Mutations in a minibinder against a TACK group lipoate--protein ligase

The target is lipoate--protein ligase from the TACK group, possibly a single domain of it.

Target sequence: MRTEGQHKARKGLIKVSVDEEGGIIQKAVISGDFFLYPEDSLWFLEKELVGMKLIREELLAKVNDFYKEMGIFSPGVTPEDFVEALLKAA

Starting binder sequence: SYEEMAIASFIFALKKVKEFAEKKVGKEEADEYGYLLDMAEELGKRNKEGRQKVNELMNELMSLDDPTPEDVRNFFKELADILKEFQ

Computed backbone of the complex, before any changes:
Amino acid sequence: MRTEGQHKARKGLIKVSVDEEGGIIQKAVISGDFFLYPEDSLWFLEKELVGMKLIREELLAKVNDFYKEMGIFSPGVTPEDFVEALLKAA
Amino acid sequence: SYEEMAIASFIFALKKVKEFAEKKVGKEEADEYGYLLDMAEELGKRNKEGRQKVNELMNELMSLDDPTPEDVRNFFKELADILKEFQ
């Protein structure tokens, strides 16, 4: 089942398209209007989300790890903002 | 590689924090912190853990709701502590 959601971060708008089955992410596409550097890093997050349950704490742990490993710089946009967008899309 | 991307992102973020500090506390005071930013850049190139801690601190500062000059000053106090930890 494919659904979409939006979440307004402090300095941007996050749009997420989630294809999920039985509460498991099959595909996620993250877009919108926000600053995030390195720009290509979102591709890796989308891939890392595949196979995850739509559970706030698990999603937040994943996005936090992504931030640490990739050295994400995203003024006004937080890991929690991405998790909110993902949950609203589901 | 991920490491090269993370270092590039880190250096970019340091530049943005410097620009932000100049706007909040003025160029004269921001210039007094310049040596800390230079040390942070050197740490970030040689030590992944130190880079990650400084990057987390930068994201925290830049994500604050209506940050104040005192938030900038506290950032540099915490930065100095991290740099001392990783000497």
């Amino acid at each position: 089942m494919r659904t979409e959601g939006q979440h307004k971060a402090r300095k941007g708008l996050i749009k997420v398209s989630v294809d999920e089955e039985g509460g498991i992410i099959q595909k996620a596409v993250i877009s919108g209007d926000f600053f995030l550097y390195p720009e290509d890093s979102l591709w890796f997050l989308e891939k890392e989300l595949v196979g995850m349950k739509l559970i706030r704490e698990e999603l937040l742990a994943k996005v936090n790890d992504f931030y640490k490993e990739m050295g994400i710089f995203s003024p006004g946009v937080t890991p929690e903002d991405f998790v909110e967008a993902l949950l609203k899309a589901a | 590689s991920y490491e090269e991307m993370a270092i590039a992102s880190f250096i970019f973020a340091l530049k943005k924090v410097k620009e932000f500090a100049e706007k909040k506390v003025g160029k004269e005071e921001a210039d007094e912190y310049g040596y800390l930013l230079d040390m942070a850049e050197e740490l970030g190139k040689r030590n992944k853990e130190g880079r990650q801690k400084v990057n987390e601190l930068m994201n925290e500062l830049m994500s604050l709701d209506d940050p104040t000059p005192e938030d900038v000053r506290n950032f540099f106090k915490e930065l100095a502590d991290i740099l001392k930890e990783f000497q």

All structures and binding effects described here are computed predictions, not experimental measurements.

The first candidate makes the binder mutations F12→W and E56→Y and shows a predicted loss, so the starting design remains the parent, the best design so far. F12, in helix 1, lies against target F35, Y37 and F73, while E56, in helix 3, has no stable partner. The mutant cannot be placed reliably on the target. Tryptophan may be too large for this aromatic cluster, but the two mutations are not separated.

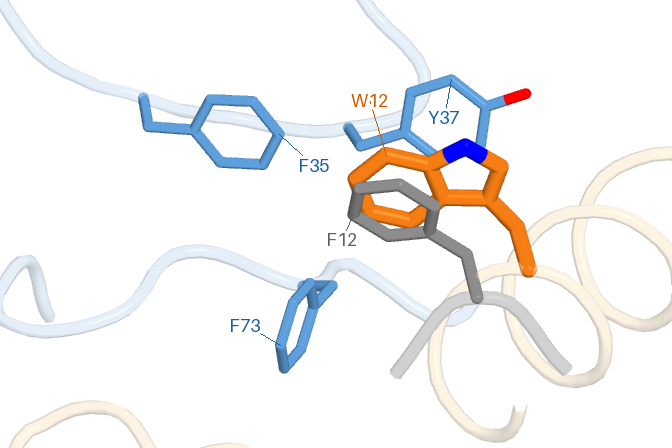
F12→W beside target F35, Y37 and F73, with the old side chain in gray, the new one in orange and target residues in blue. Throughout, dashed lines are the polar contacts of just the one model drawn; only those that persist from model to model count as bonds in the text.

A8→M in helix 1 with S63→A in helix 3 gives a predicted loss. In the parent, A8 grazes target Y37, and S63 sits lightly against target R10, S74, G76, V77 and T78. The candidate has no dependable binding geometry, leaving it open whether the added bulk or the missing hydroxyl is responsible.

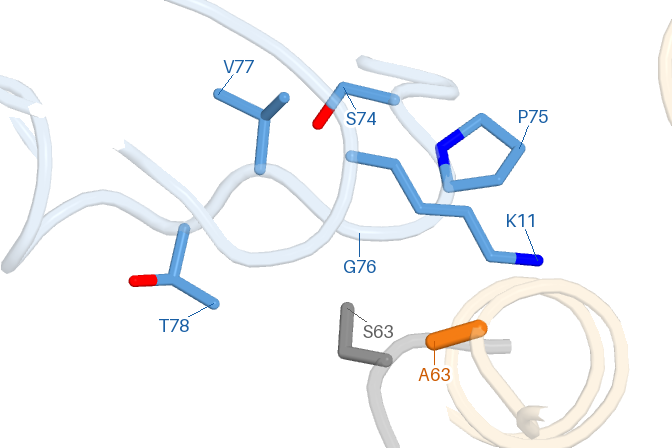
S63→A with target K11, S74, P75, G76, V77 and T78.

A8→M alone leaves predicted binding essentially unchanged and is not retained. Methionine, like alanine, only brushes target Y37. This points to S63→A as the likely source of the preceding loss, perhaps because the nearby target loop favors a hydroxyl.

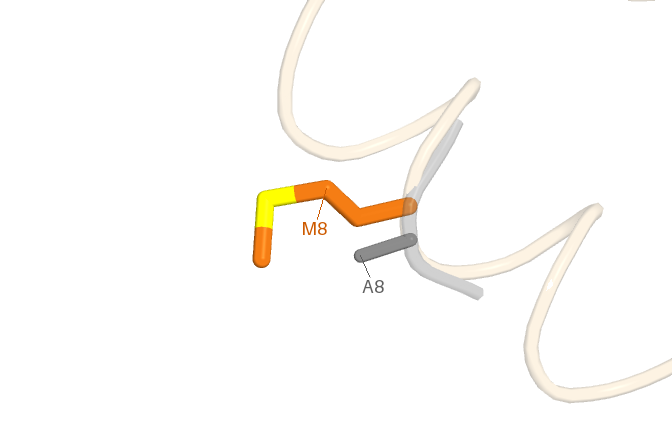
A8→M, with no target residue near enough to be drawn.

Pairing E56→D with M62→A, both in helix 3, produces a large predicted loss. E56 has no lasting contact, whereas M62 rests on target F73 and P75. No reliable complex emerges. Removing the methionine's nonpolar surface is a plausible cause, although aspartate could also weaken the helix.

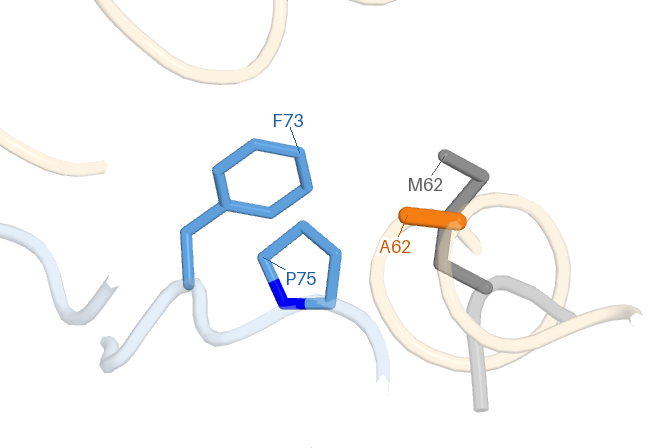
M62→A with target F73 and P75.

With K16→P in helix 1 and L64→F in the loop after helix 3, predicted binding is about the same, and the parent stands. Proline keeps the lysine's contact with target F73, suggesting that the charge is dispensable. L64 makes a backbone hydrogen bond to target R10, while F64 only skims R10 and K11.

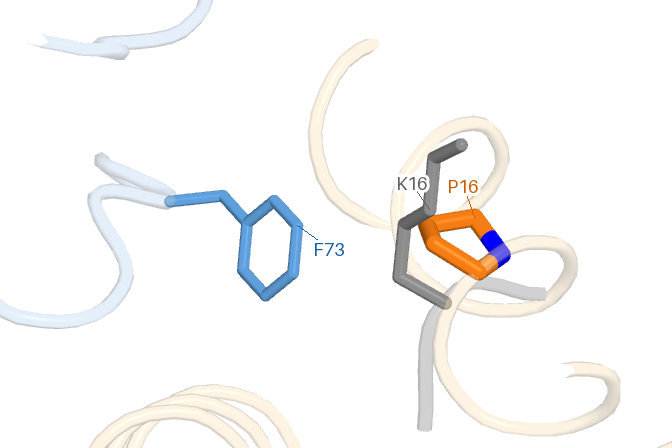
K16→P with target F73.

Y2→D with F12→W, both in helix 1, results in a large predicted loss. The parent's Y2 covers target F44 and M70, and the mutant's position on the target is uncertain. Aspartate would put a charge on that hydrophobic patch in place of a ring. F12→W has now appeared in two losses, but never on its own.

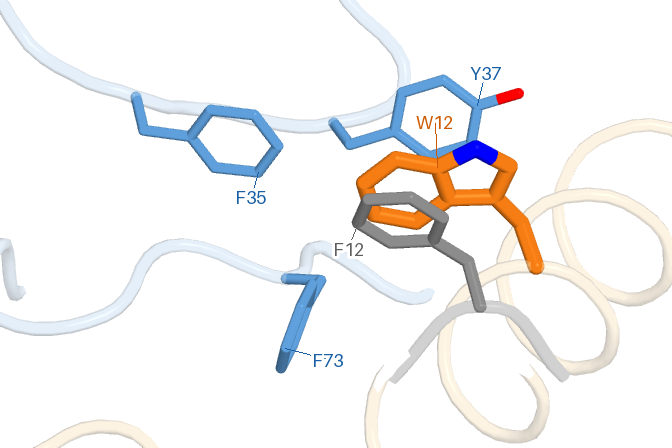
F12→W with target F35, Y37 and F73.

N55→M in helix 3 brings a large predicted gain, and this candidate becomes the parent. Asparagine contacts target G71 and hydrogen bonds to the backbone of target I72. Methionine gives up both and lies against target F73, which binder F12, A13, K16, N59 and M62 also contact. Covering more of this ring with a flexible nonpolar side chain appears to be worth more than the hydrogen bond.

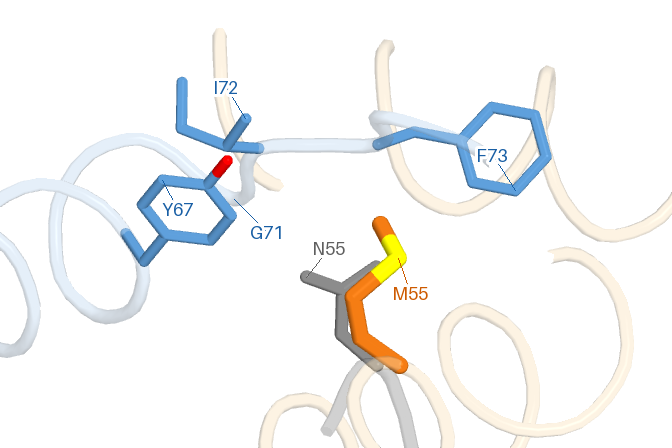
N55→M with target Y67, G71, I72 and F73.

Q52→H in helix 3 with L64→K in the loop yields a predicted gain, and both are carried forward. Q52 hydrogen bonds to the backbone of target K68, whereas histidine rests against that residue. L64 has no persistent contact in this parent, but K64 makes a backbone hydrogen bond to target K11. Target K68 also gains a contact with binder K48 and a salt bridge with binder E49. Either mutation, or both, may account for the gain.

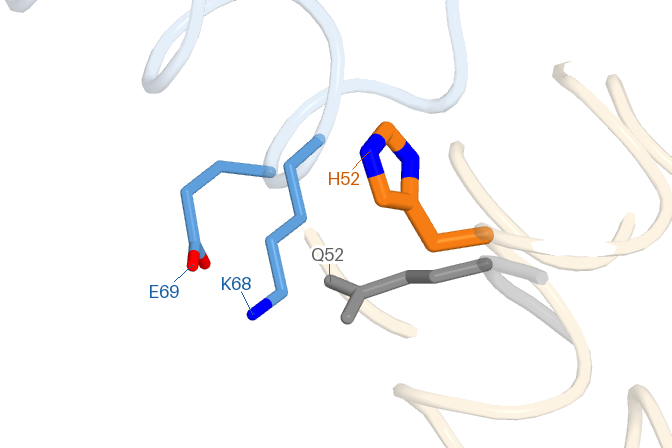
Q52→H with target K68 and E69.

E49→D in helix 3 with D65→K in the loop makes no appreciable predicted difference, and neither is kept. The shorter acid at 49 preserves the salt bridge to target K68. Lysine at 65 has less contact with target R10 than aspartate does, and binder K64 loses its hydrogen bond to target K11. These loop contacts seem to contribute little.

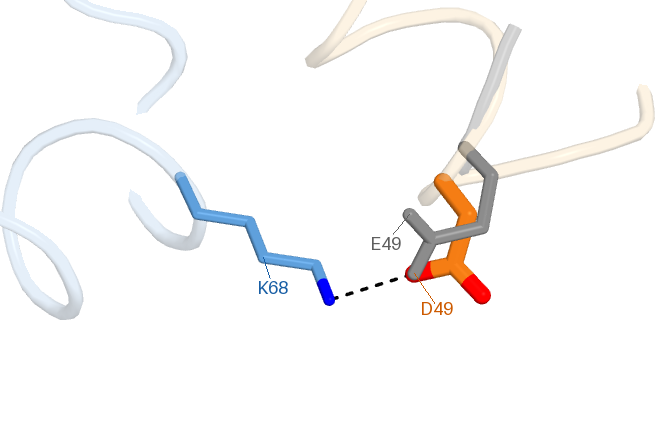
E49→D with target K68.

A large predicted loss follows A6→L in helix 1 combined with S63→M. In the parent, A6 sits against target M70. S63 hydrogen bonds through its backbone to target R10 and also bonds to the backbone of target G76. The candidate cannot be positioned with confidence. Both mutations enlarge small interface residues, so either could crowd the target, and methionine also lacks the serine hydroxyl.

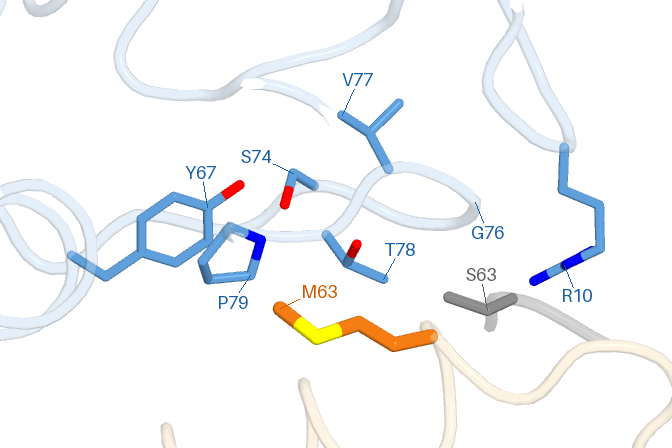
S63→M with target R10, Y67, S74, G76, V77, T78 and P79.

E41→A in helix 2 is neutral in the prediction and is not adopted. Neither side chain holds a contact with the target. A salt bridge appears between binder D65 and target R10, with no evident link to the mutation.

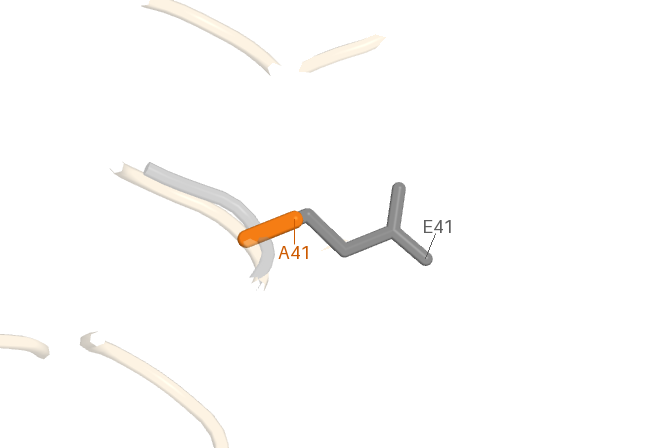
E41→A, with no target residue within drawing range.

For H52→W, predicted binding stays level, and histidine is retained. Tryptophan extends the contact from target K68 to Y67 and G71, and the D65 salt bridge appears again, but binder K48 loses its contact with target K68. The position evidently has room for a larger ring without profiting from it.

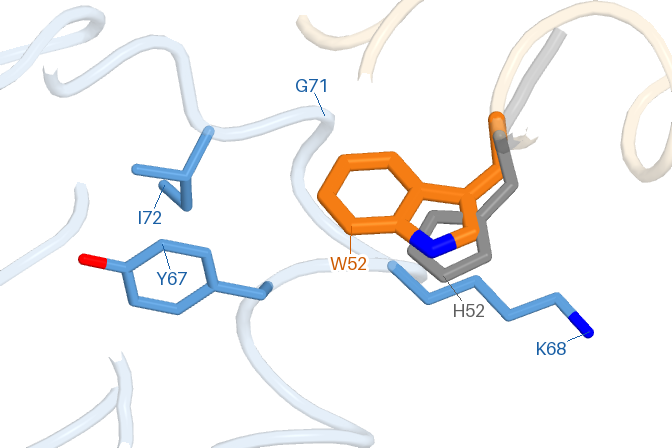
H52→W with target Y67, K68, G71 and I72.

E49→R together with H52→T leads to a predicted loss. Arginine forfeits the salt bridge to target K68, threonine hardly reaches that lysine, and binder K48 also loses contact with it. The D65 salt bridge forms without making up the difference. Weaker engagement of K68 probably explains the result, though neither mutation can be singled out.

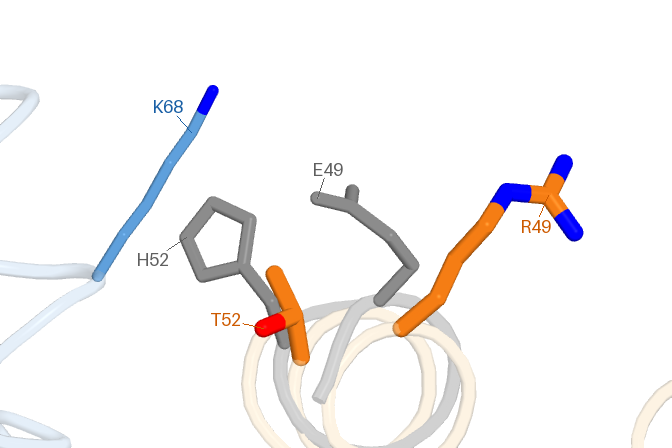
H52→T and E49→R with target K68.

A6→L alone causes a large predicted loss. Leucine still contacts target M70, and binder Y2 gains a hydrogen bond to the backbone of target E69. However, three binder contacts disappear: Y2 with target F44, M5 with target M70, and K48 with target K68. The larger side chain appears to wedge helix 1 out of its close fit. It could also account for the earlier loss with S63→M, whose own effect remains unknown.

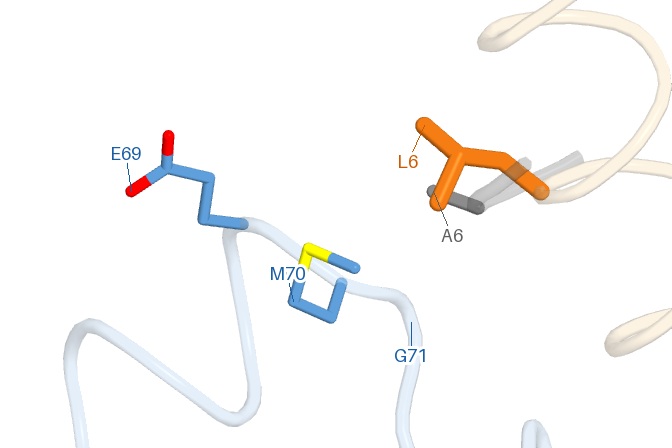
A6→L with target E69, M70 and G71.

S9→N in helix 1 carries a large predicted loss. Both residues lie against target Y37 and P38, but the hydrogen bond moves from the backbone of target G71 to that of M70. Binder F12 loses contact with target F35, while the D65 salt bridge appears. The site seems sized for serine, with even a modestly longer side chain disturbing the neighboring aromatic contacts.

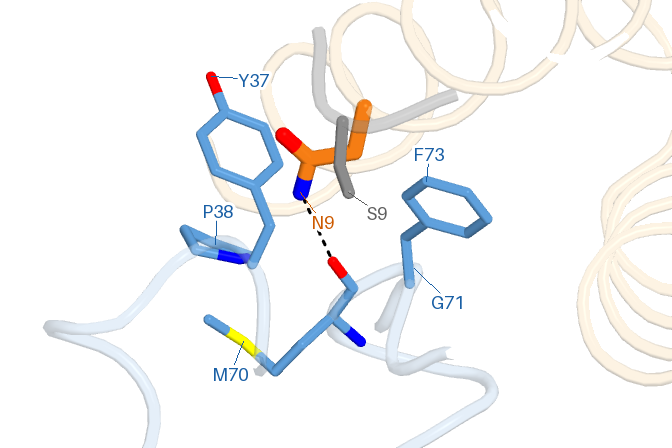
S9→N with target Y37, P38, M70, G71 and F73.

Combining E49→R with D65→S gives a predicted loss. The salt bridge to target K68 is again broken, serine makes only slight contact with target R10, and binder K64 loses its hydrogen bond to target K11. Similar loop changes were tolerated when position 49 stayed acidic, so the charge reversal beside K68 is the likelier cause.

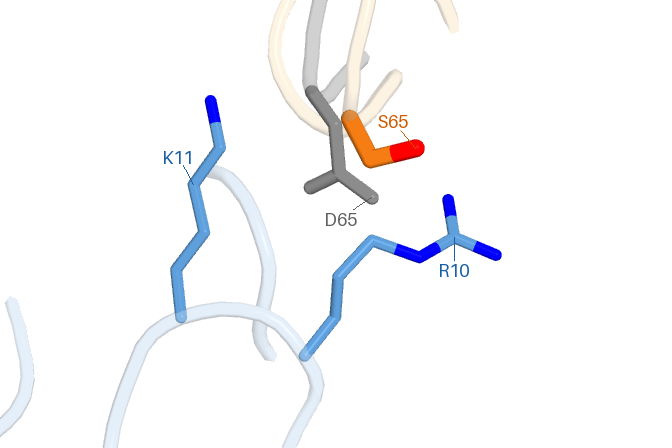
D65→S with target R10 and K11.

M5→Y with F10→L, both in helix 1, delivers a predicted gain, and both are kept. M5 contacts only target M70 in the parent, while tyrosine spans P38, F44 and M70. Binder Y2 adds contacts with target E48 and F66, including a hydrogen bond to E48. Position 10 has no steady partner before or after. Fuller coverage of the hydrophobic patch by Y5 is the likely explanation, although an indirect effect of F10→L is not excluded.

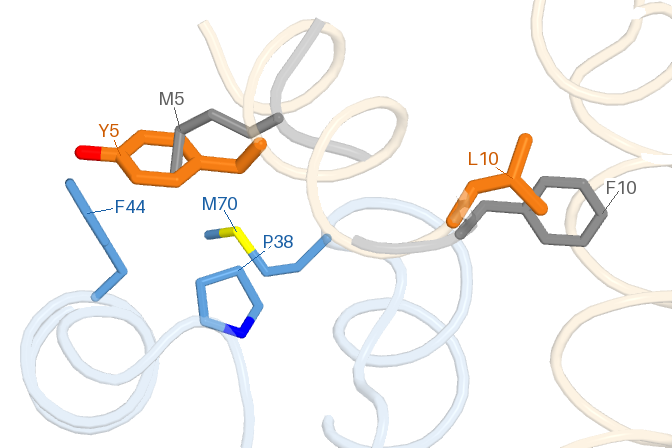
M5→Y and F10→L with target P38, F44 and M70.

This candidate is the best overall. It carries M5→Y, F10→L, Q52→H, N55→M and L64→K, and shows a large predicted gain over the starting design, with a confidently modelled interface.

Final binder sequence: SYEEYAIASLIFALKKVKEFAEKKVGKEEADEYGYLLDMAEELGKRNKEGRHKVMELMNELMSKDDPTPEDVRNFFKELADILKEFQ

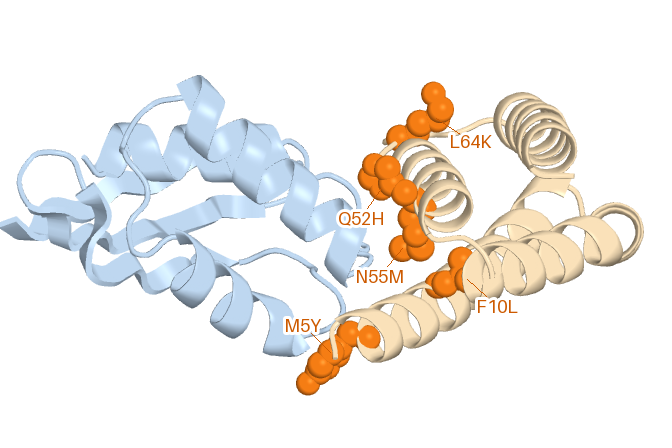
The final complex, with the target in pale blue, the binder in pale orange and side chains that differ from the start as orange spheres.

The predictions favor a binder that covers two nonpolar areas of this target. Around target P38, F44 and M70, they favor tyrosines at binder positions 2 and 5. Around target F73, they favor methionine at 55, the only gain traced to a single mutation, alongside F12, A13 and M62. Binder N59 adds hydrogen bonds to the backbone of target I72 and S74. Between these areas, small residues fit best, with alanine at 6 and serine at 9, and serine also seems preferred at 63 beside target G76.

At the charged edge, the predictions favor an acid at binder position 49 and a ring at 52 against target K68, with binder K48 paired to target E69. Positions 8, 16, 41 and 65 tolerate the changes tried. The clearest things to avoid are larger side chains at 6 and 9. Arginine at 49, aspartate at 2, tryptophan at 12 and alanine at 62 or 63 also look unfavorable, though that evidence comes from paired mutations.